Predicted effects of mutations in a three-helix minibinder against a DUF302 domain-containing protein

The target is a DUF302 domain-containing protein from Sulfurihydrogenibium, and the binding site is mostly the face of a helix rich in lysine, with glutamate, glutamine and a little alanine in between. The chemical problem is one of mixed character. Positive and negative groups lie close together, so a binder needs the right charge in the right place, while the few nonpolar patches and the long carbon chains of the lysines offer limited surface for packing. The binder is an 83-residue minibinder that meets this site mainly with its first two helices. No measured binding data enter this account: structures and effects alike are computed predictions.

Target sequence: MKKGYYYVVIKNGNFDKVNDVLKTEIENHKWGVIHTMNVDKTVKSNTPHKTYLLCRADYLTEGLKFNKDVISVLIPCRISIYQDKNNIKILVEDVEASSSNFGVEDKRFKAFLKQVSEEMKSILQKTADHFEKRQNNPSM

Starting design: SDEEDREFVKSTIEVMENRLEQAKREKASIENVERLRSFLMELIEILLEEFKDNPEIYRELLEFKKKAEKRLKKLIEKAKKNQ

Predicted complex (target, then binder):
């Protein structure tokens, strides 16, 4: 079943350590965190849960040239991280898939959004790689 | 304009080339190379459809597609050796 979002799971992860790596990968990809929503505090949960609101000025500037209305509705990009039992889950919307709901037919704009979506996927995957490679290569 | 078209194509090819070079530098796993393949092929197909009426750009995109497929195959072979 195709979902409108991507996610990674870090098994038996420590939330604070995974969260720190996620923030580093966001910065390494040149995205700024403009706001942090502490979801756990908002819903008064003991289970850690944060949503980061992201901006990268070059992508925002280019996106607004394509379609000011659609970009204004889609921004900011958001990455969520939460503890799911013993695991850590990190998730992000597929902005290209979401743009289909707005009737976007311009192929150049679709290509641009696919690039943004791949940037978000890369952040998640590289965060997970910090933990999976160490777990998956014990004999090395 | 033709200049805008070429700049858009050049910029998009640069993004794809940078991703291929990064996958090589990081010795990407088979799984990560297959994800990169999906991204690249989907993006190239979008570009081919957009520029199907511009023979020079269309030919350039087909040439890049061949180059990318060759580089992806090489990355898969290297990833199999690193397992």
């Amino acid at each position: 079943m195709k979902k409108g979002y991507y996610y990674v799971v870090i098994k038996n992860g420590n939330f604070d350590k995974v969260n720190d790596v996620l923030k580093t990968e966001i910065e390494n990809h040149k995205w700024g965190v403009i706001h942090t929503m502490n979801v756990d505090k908002t819903v008064k949960s003991n289970t850690p849960h944060k949503t980061y609101l992201l901006c990268r000025a070059d992508y925002l500037t280019e996106g607004l040239k394509f379609n000011k209305d659609v970009i204004s509705v889609l921004i900011p990009c958001r990455i969520s991280i939460y503890q799911d039992k013993n695991n850590i889950k990190i998730l992000v919307e597929d902005v290209e898939a979401s743009s289909s709901n707005f009737g976007v037919e311009d192929k150049r704009f679709k290509a641009f959004l696919k690039q943004v979506s791949e940037e978000m996927k890369s952040i998640l995957q590289k965060t997970a790689d910090h933990f999976e490679k160490r777990q998956n290569n014990p004999s090395m | 304009s033709d200049e805008e078209d070429r700049e858009f194509v050049k910029s998009t090819i640069e993004v794809m080339e940078n991703r291929l070079e990064q996958a090589k530098r990081e010795k990407a796993s088979i799984e990560n190379v297959e994800r990169l393949r999906s991204f690249l092929m989907e993006l190239i197909e979008i570009l081919l459809e957009e520029f199907k009426d511009n023979p020079e750009i269309y030919r350039e995109l087909l040439e890049f597609k061949k180059k990318a497929e060759k580089r992806l195959k090489k990355l898969i072979e290297k990833a199999k050796k690193n397992q």

In the starting design, helix 1 of the binder places Asp5 and Glu26 in salt bridges with target Arg108 and Lys126, and Arg19 in one with target Glu118. Helix 2 packs Phe39, Leu43 and Ile46 along the target helix, and its Glu42 and Glu50 pair with target Lys114 and Arg108.

1. The first variant carries Arg35Ile, in helix 2 of the binder. Predicted affinity decreases by a large margin, and the starting design remains the best design so far. Arg35 packs on target Lys121 and Gln125 and hydrogen-bonds to Gln125, but it also lies near the like charge of Lys121. With Ile35 the model no longer settles on a reliable placement of the binder. The contacts do not explain so large a drop, since the mutation also removes a repulsion.

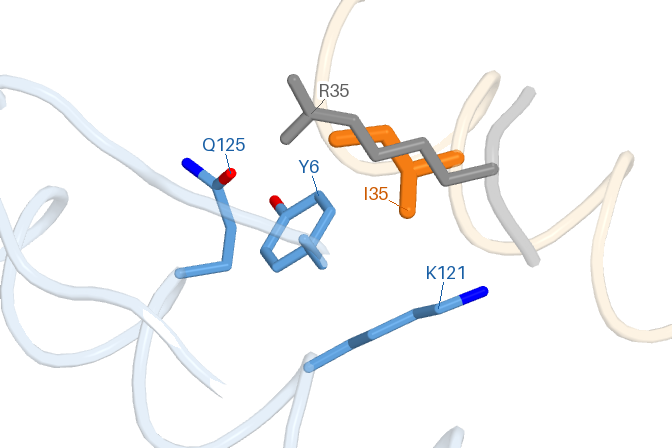
Close-up of Arg35Ile with target Tyr6, Lys121 and Gln125; the old side chain is gray, the new one orange and the target's residues blue. These views use one predicted model apiece and draw its polar contacts as dashes; some don't hold up in repeat predictions, and the text doesn't count them.

2. Ile46Val shortens a side chain further along helix 2. It is predicted to be very harmful and is not kept. Ile46 packs on target Lys107, Ala111 and Lys114; with Val46, no dependable arrangement of the complex is predicted. A likely reason is size, as the smaller valine covers less of the surface offered by these residues.

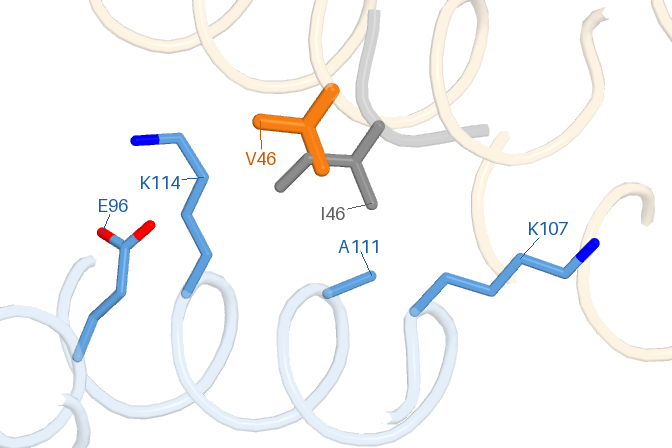
Close-up of Ile46Val with target Glu96, Lys107, Ala111 and Lys114.

3. Glu42Gln, also in helix 2, swaps a charged side chain for a neutral one of similar size. The variant ranks far worse, so Glu42 stays. Glu42 packs on target Lys114 and forms a salt bridge with it, whereas the model with Gln42 gives no trustworthy interface. The loss of the negative charge opposite a lysine probably accounts for much of this.

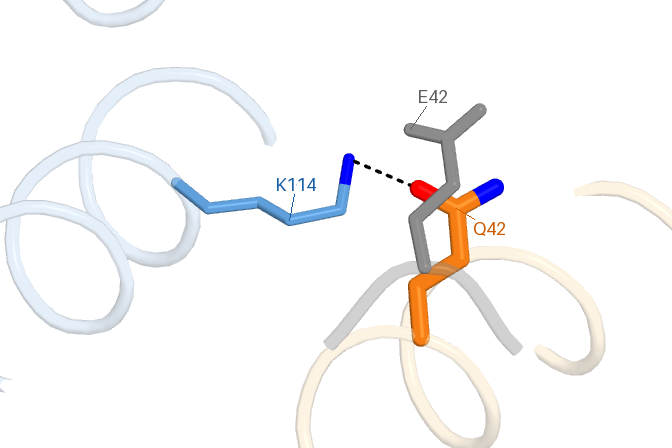
Close-up of Glu42Gln with target Lys114.

4. Ser11Lys places a positive charge in helix 1. Predicted affinity increases, and the mutation is carried forward. Ser11 has no lasting contact with the target, while Lys11 forms a salt bridge with target Glu62. Elsewhere, binder Phe8 loses its packing on target Phe66. The new pairing of opposite charges plausibly outweighs that loss.

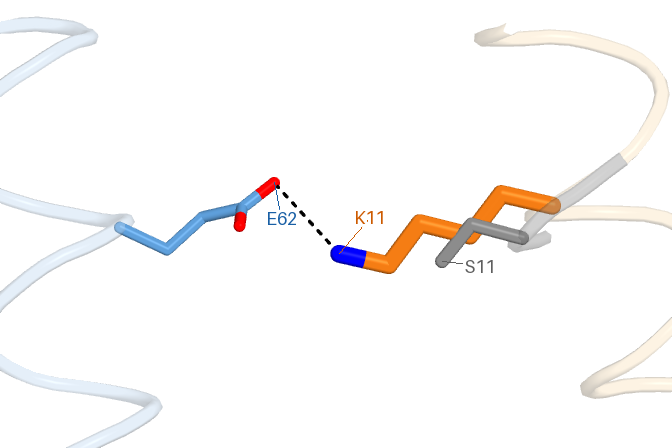
Close-up of Ser11Lys with target Glu62.

5. Ser38Glu adds a negative charge in helix 2. It is predicted to be harmless but brings no gain, and the best design so far keeps Ser38. The serine makes no stable contact, and Glu38 only grazes target Met140. Meanwhile binder Glu42 and Ile46 lose their packing on target Lys114. The new side chain seems to find no charged partner, which fits the lack of benefit.

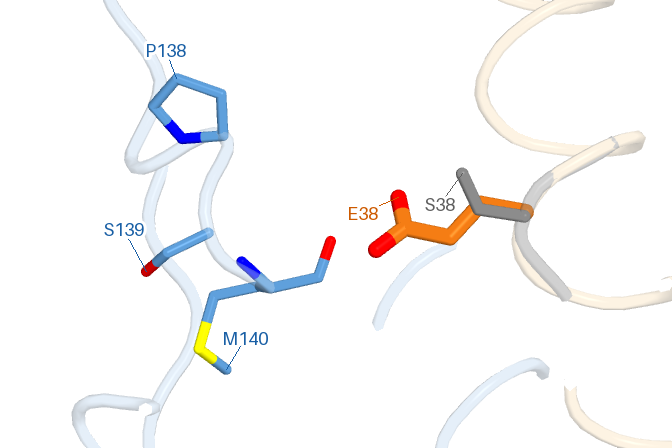
Close-up of Ser38Glu with target Pro138, Ser139 and Met140.

6. Asn32Tyr puts an aromatic ring near the start of helix 2. The variant ranks better and becomes the best design so far. Asn32 packs on target Gln125 and hydrogen-bonds to Asp129; Tyr32 instead packs on Ser122, Gln125 and Lys126 and hydrogen-bonds to Ser122. Around it, binder Arg19 gains a salt bridge with target Glu119, Ser29 a hydrogen bond to Asp129, and Arg35 packing on Tyr6. The larger ring, which covers more of the target while still offering a polar group, is a reasonable explanation.

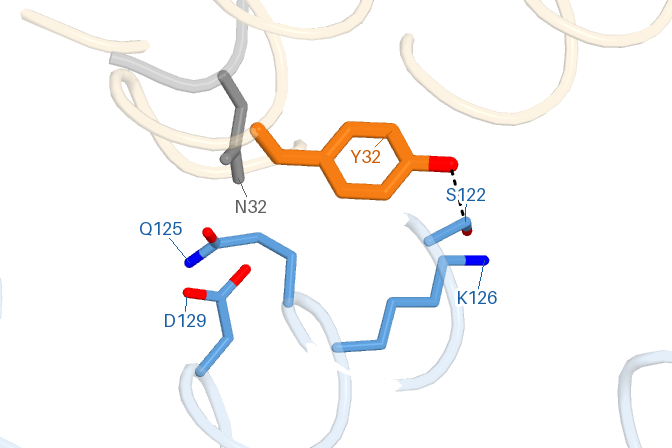
Close-up of Asn32Tyr with target Ser122, Gln125, Lys126 and Asp129.

7. Ile46Leu returns to position 46 with a side chain of the same size but a different shape. Predicted affinity is about unchanged, and Ile46 is retained. The isoleucine packs on target Lys107, Ala111 and Lys114; Leu46 keeps the last two and exchanges Lys107 for Lys110. Equal nonpolar bulk may be why the swap is tolerated.

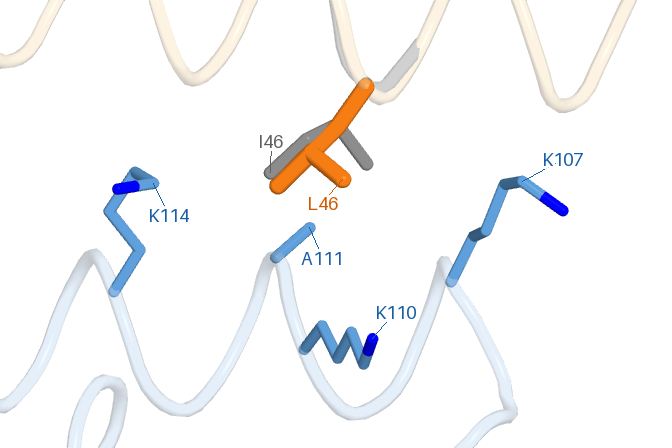
Close-up of Ile46Leu with target Lys107, Lys110, Ala111 and Lys114.

8. Arg19Lys keeps the positive charge in helix 1 but changes the group that bears it. The mutation is predicted to be helpful and is carried forward. Arg19 packs on target Glu118 and forms salt bridges with Glu118 and Glu119. Lys19 keeps the packing and the bridge to Glu119, while binder Arg35 takes up a salt bridge with Glu118. Charge pairing is thus shared out differently, though the contacts do not show clearly why this ranks better.

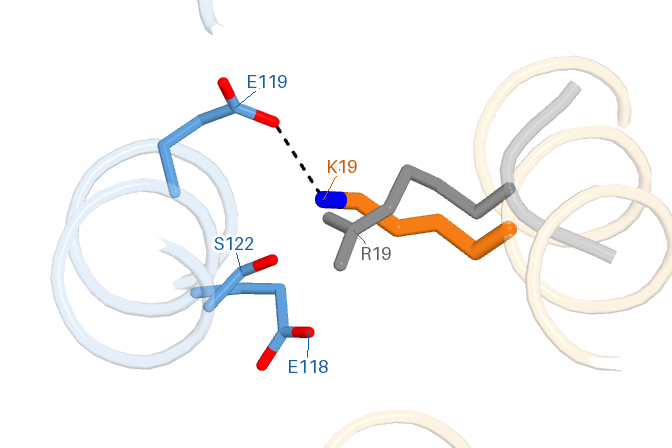
Close-up of Arg19Lys with target Glu118, Glu119 and Ser122.

9. Phe39Tyr adds a single hydroxyl group in the middle of helix 2. Predicted affinity decreases sharply, and Phe39 stays. Both side chains pack on target Lys114, Gln115 and Glu118, so the direct contacts look alike. Binder Lys19 loses its packing on Glu118, and binder Glu31 no longer sits near the like charge of target Glu132. The hydroxyl has no recorded hydrogen bond to the target, so an unpaired polar group in a packed spot is one possible cause.

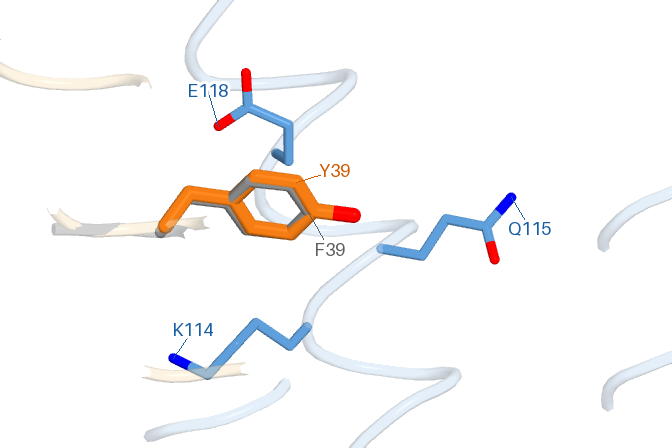
Close-up of Phe39Tyr with target Lys114, Gln115 and Glu118.

10. Leu43Val trims another nonpolar side chain of helix 2. The variant ranks far worse and is set aside. Leu43 packs on target Ala111, while Val43 packs on Lys114 instead; binder Phe8 regains packing on target Phe66. These modest changes do not explain the size of the predicted loss.

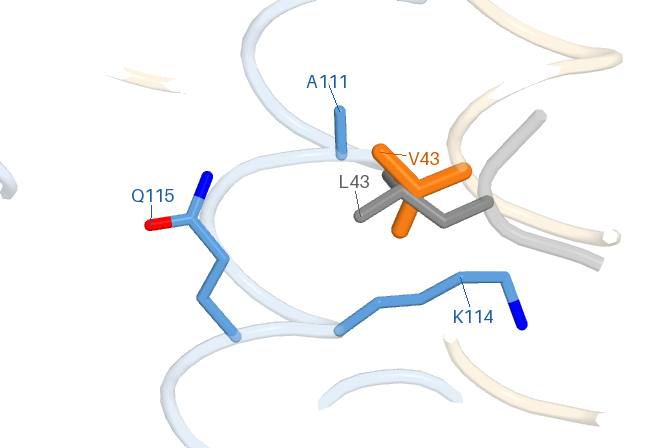
Close-up of Leu43Val with target Ala111, Lys114 and Gln115.

11. Tyr32Ile replaces the aromatic ring at position 32 with a branched nonpolar side chain. It is predicted to be harmful, and Tyr32 remains. The tyrosine packs on target Ser122, Gln125 and Lys126 and hydrogen-bonds to Ser122. Ile32 packs only on Lys126 and Asp129. Isoleucine is smaller and cannot hydrogen-bond through its side chain, which suits a site lined with polar groups less well.

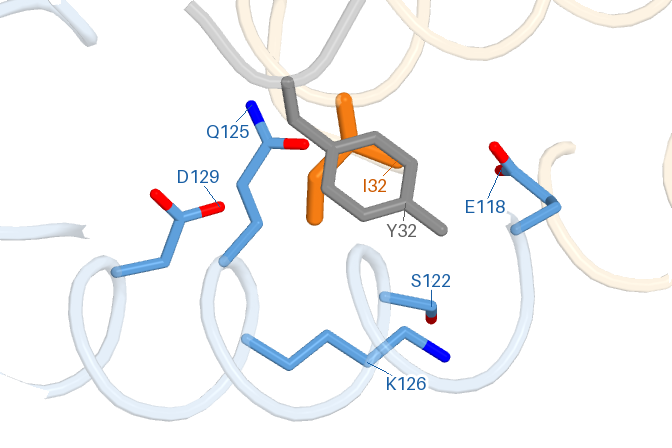
Close-up of Tyr32Ile with target Glu118, Ser122, Gln125, Lys126 and Asp129.

12. Tyr32Met tests a long, flexible side chain at the same position. This variant also ranks worse, leaving the best design so far unchanged. Met32 has little more than a passing contact with target Asp129, in place of the packing and hydrogen bond of Tyr32. Binder Lys19 loses its packing on Glu118, and Arg35 its packing on Tyr6. Again, the absence of a ring with a polar group is the likely weakness.

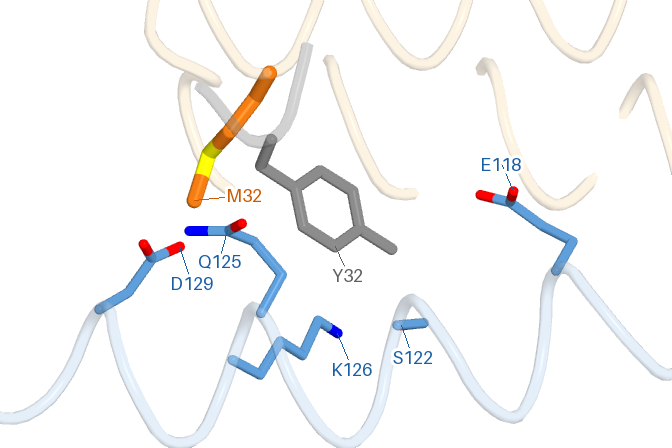
Close-up of Tyr32Met with target Glu118, Ser122, Gln125, Lys126 and Asp129.

13. Lys11Leu + Ser29Gly + Phe39Leu changes helix 1, the loop after it and helix 2 together. Predicted affinity falls steeply, and none of the three mutations is kept. Beforehand, Lys11 is only loosely in touch with target Glu62, Ser29 hydrogen-bonds to Asp129, and Phe39 packs on Lys114, Gln115 and Glu118. Afterwards the predicted complex is too uncertain to assign contacts. Losing a charge, a hydrogen-bonding side chain and an aromatic ring together could plausibly do this, but the shares cannot be separated.

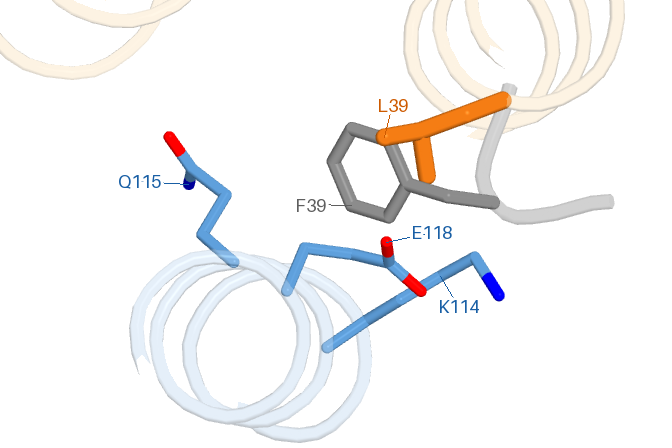
Close-up of Phe39Leu, one of the three mutations, with target Lys114, Gln115 and Glu118.

14. Arg35Ile + Ile46Leu + Lys67Glu combines two changes in helix 2 with one in helix 3. The variant ranks better, and all three mutations are carried forward. Arg35 packs on target Tyr6 and Lys121 and bridges to Glu118; Ile35 gives up the bridge but packs on Tyr6, Lys121 and Gln125. Leu46 packs on Lys107, Lys110 and Lys114, having exchanged Ala111 for Lys110. Residue 67 has no steady target contact before or after. Nearby, binder Lys19 gains a salt bridge with Glu118, Glu31 packs on Gln125, and the hydrogen bond of Tyr32 moves from Ser122 to Glu118. Arg35Ile alone is very harmful in the starting design, so its effect may depend on its surroundings; the gain here belongs to the combination.

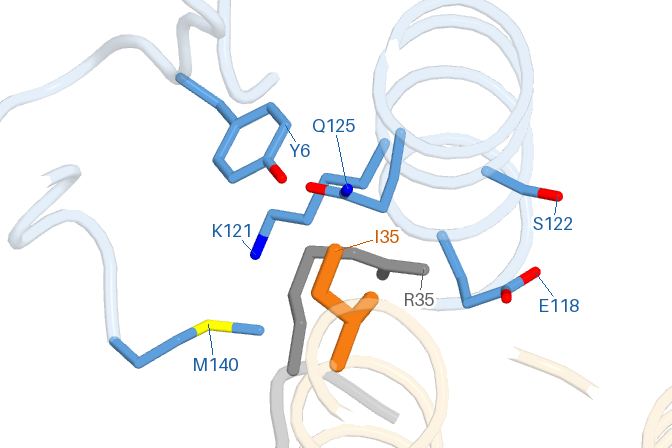
Close-up of Arg35Ile, one of the three mutations, with target Tyr6, Glu118, Lys121, Ser122, Gln125 and Met140.

15. Leu43Val is tried again, now in the changed background. This time it is predicted to be harmless, with no real shift in rank, and Leu43 is retained. Leu43 packs on target Ala111; Val43 keeps that contact and adds Lys114. Keeping hold of Ala111 may help explain the milder result, although the contacts leave the contrast with the earlier attempt largely open.

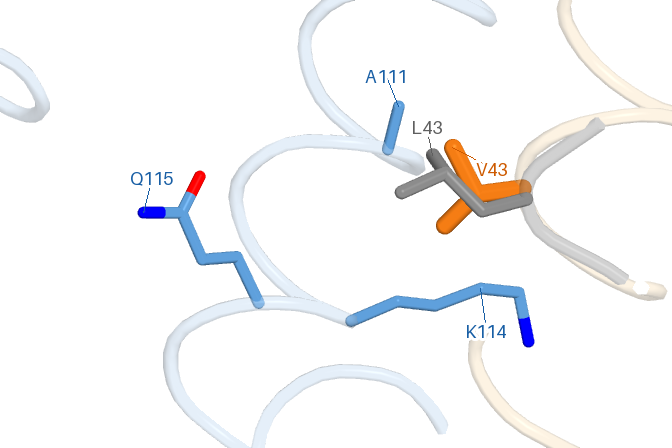
Close-up of Leu43Val with target Ala111, Lys114 and Gln115.

16. Lys11Tyr + Glu26Trp + Glu31Leu replaces three charged side chains, two in helix 1 and one in helix 2. It is predicted to be very harmful, and none of the mutations is kept. Lys11 and Glu26 form salt bridges with target Glu62 and Lys126, while Glu31 packs on Gln125 but lies near the like charge of Asp129. With all three replaced, the model finds no convincing binding arrangement. Losing the opposite-charge pairs is a plausible cause, but no single mutation can be blamed.

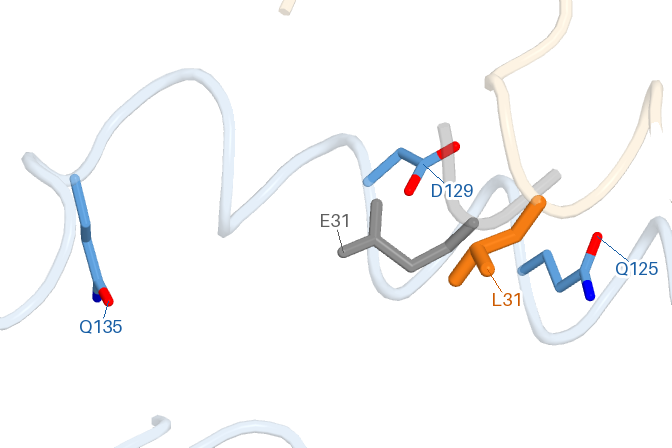
Close-up of Glu31Leu, one of the three mutations, with target Gln125, Asp129 and Gln135.

The overall best design is therefore the one from variant 14. It carries Ser11Lys, Arg19Lys, Asn32Tyr, Arg35Ile, Ile46Leu and Lys67Glu, ranks far better than the starting design, and has a confidently predicted interface.

Final design: SDEEDREFVKKTIEVMENKLEQAKREKASIEYVEILRSFLMELIELLLEEFKDNPEIYRELLEFKKEAEKRLKKLIEKAKKNQ

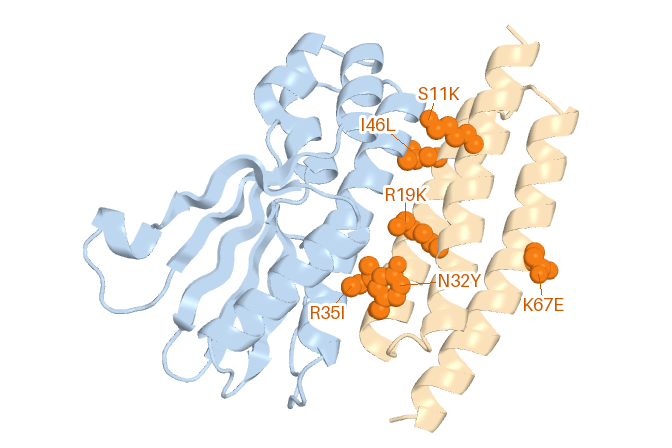
The whole final complex, with the target pale blue, the binder pale orange and the side chains that differ from the start shown as orange spheres.

What this target wants from a binder, as far as the predictions favor one answer, is charge matched residue by residue around a nonpolar strip. On helix 2, position 42 favors glutamate, which faces target Lys114 and in the final model also Lys2; neutral glutamine is predicted to be costly. Position 39 favors phenylalanine over tyrosine, while leucine there has been tried only within a failing combination. Position 46 favors the bulk of isoleucine or leucine over valine. Position 43 accepts leucine, but its tolerance of valine depends on the background.

Position 32 favors tyrosine, whose ring and polar group together outrank asparagine, isoleucine and methionine. On helix 1, lysine is favored at position 11, near target Glu62, over serine, and at position 19, near Glu118 and Glu119, over arginine. Isoleucine at position 35 is favored only as part of a combination in the improved background, and the contribution of glutamate at position 67 is unknown.

The predictions advise against removing charges that face an opposite charge, against trimming or adding polar groups to the packed side chains of helix 2 without testing, and against replacing several contact residues at once. Asp5 and Glu50, near target Arg108, and Phe8, Val15 and Phe51 also belong to the predicted interface, but no mutation tests them, so their importance remains an expectation.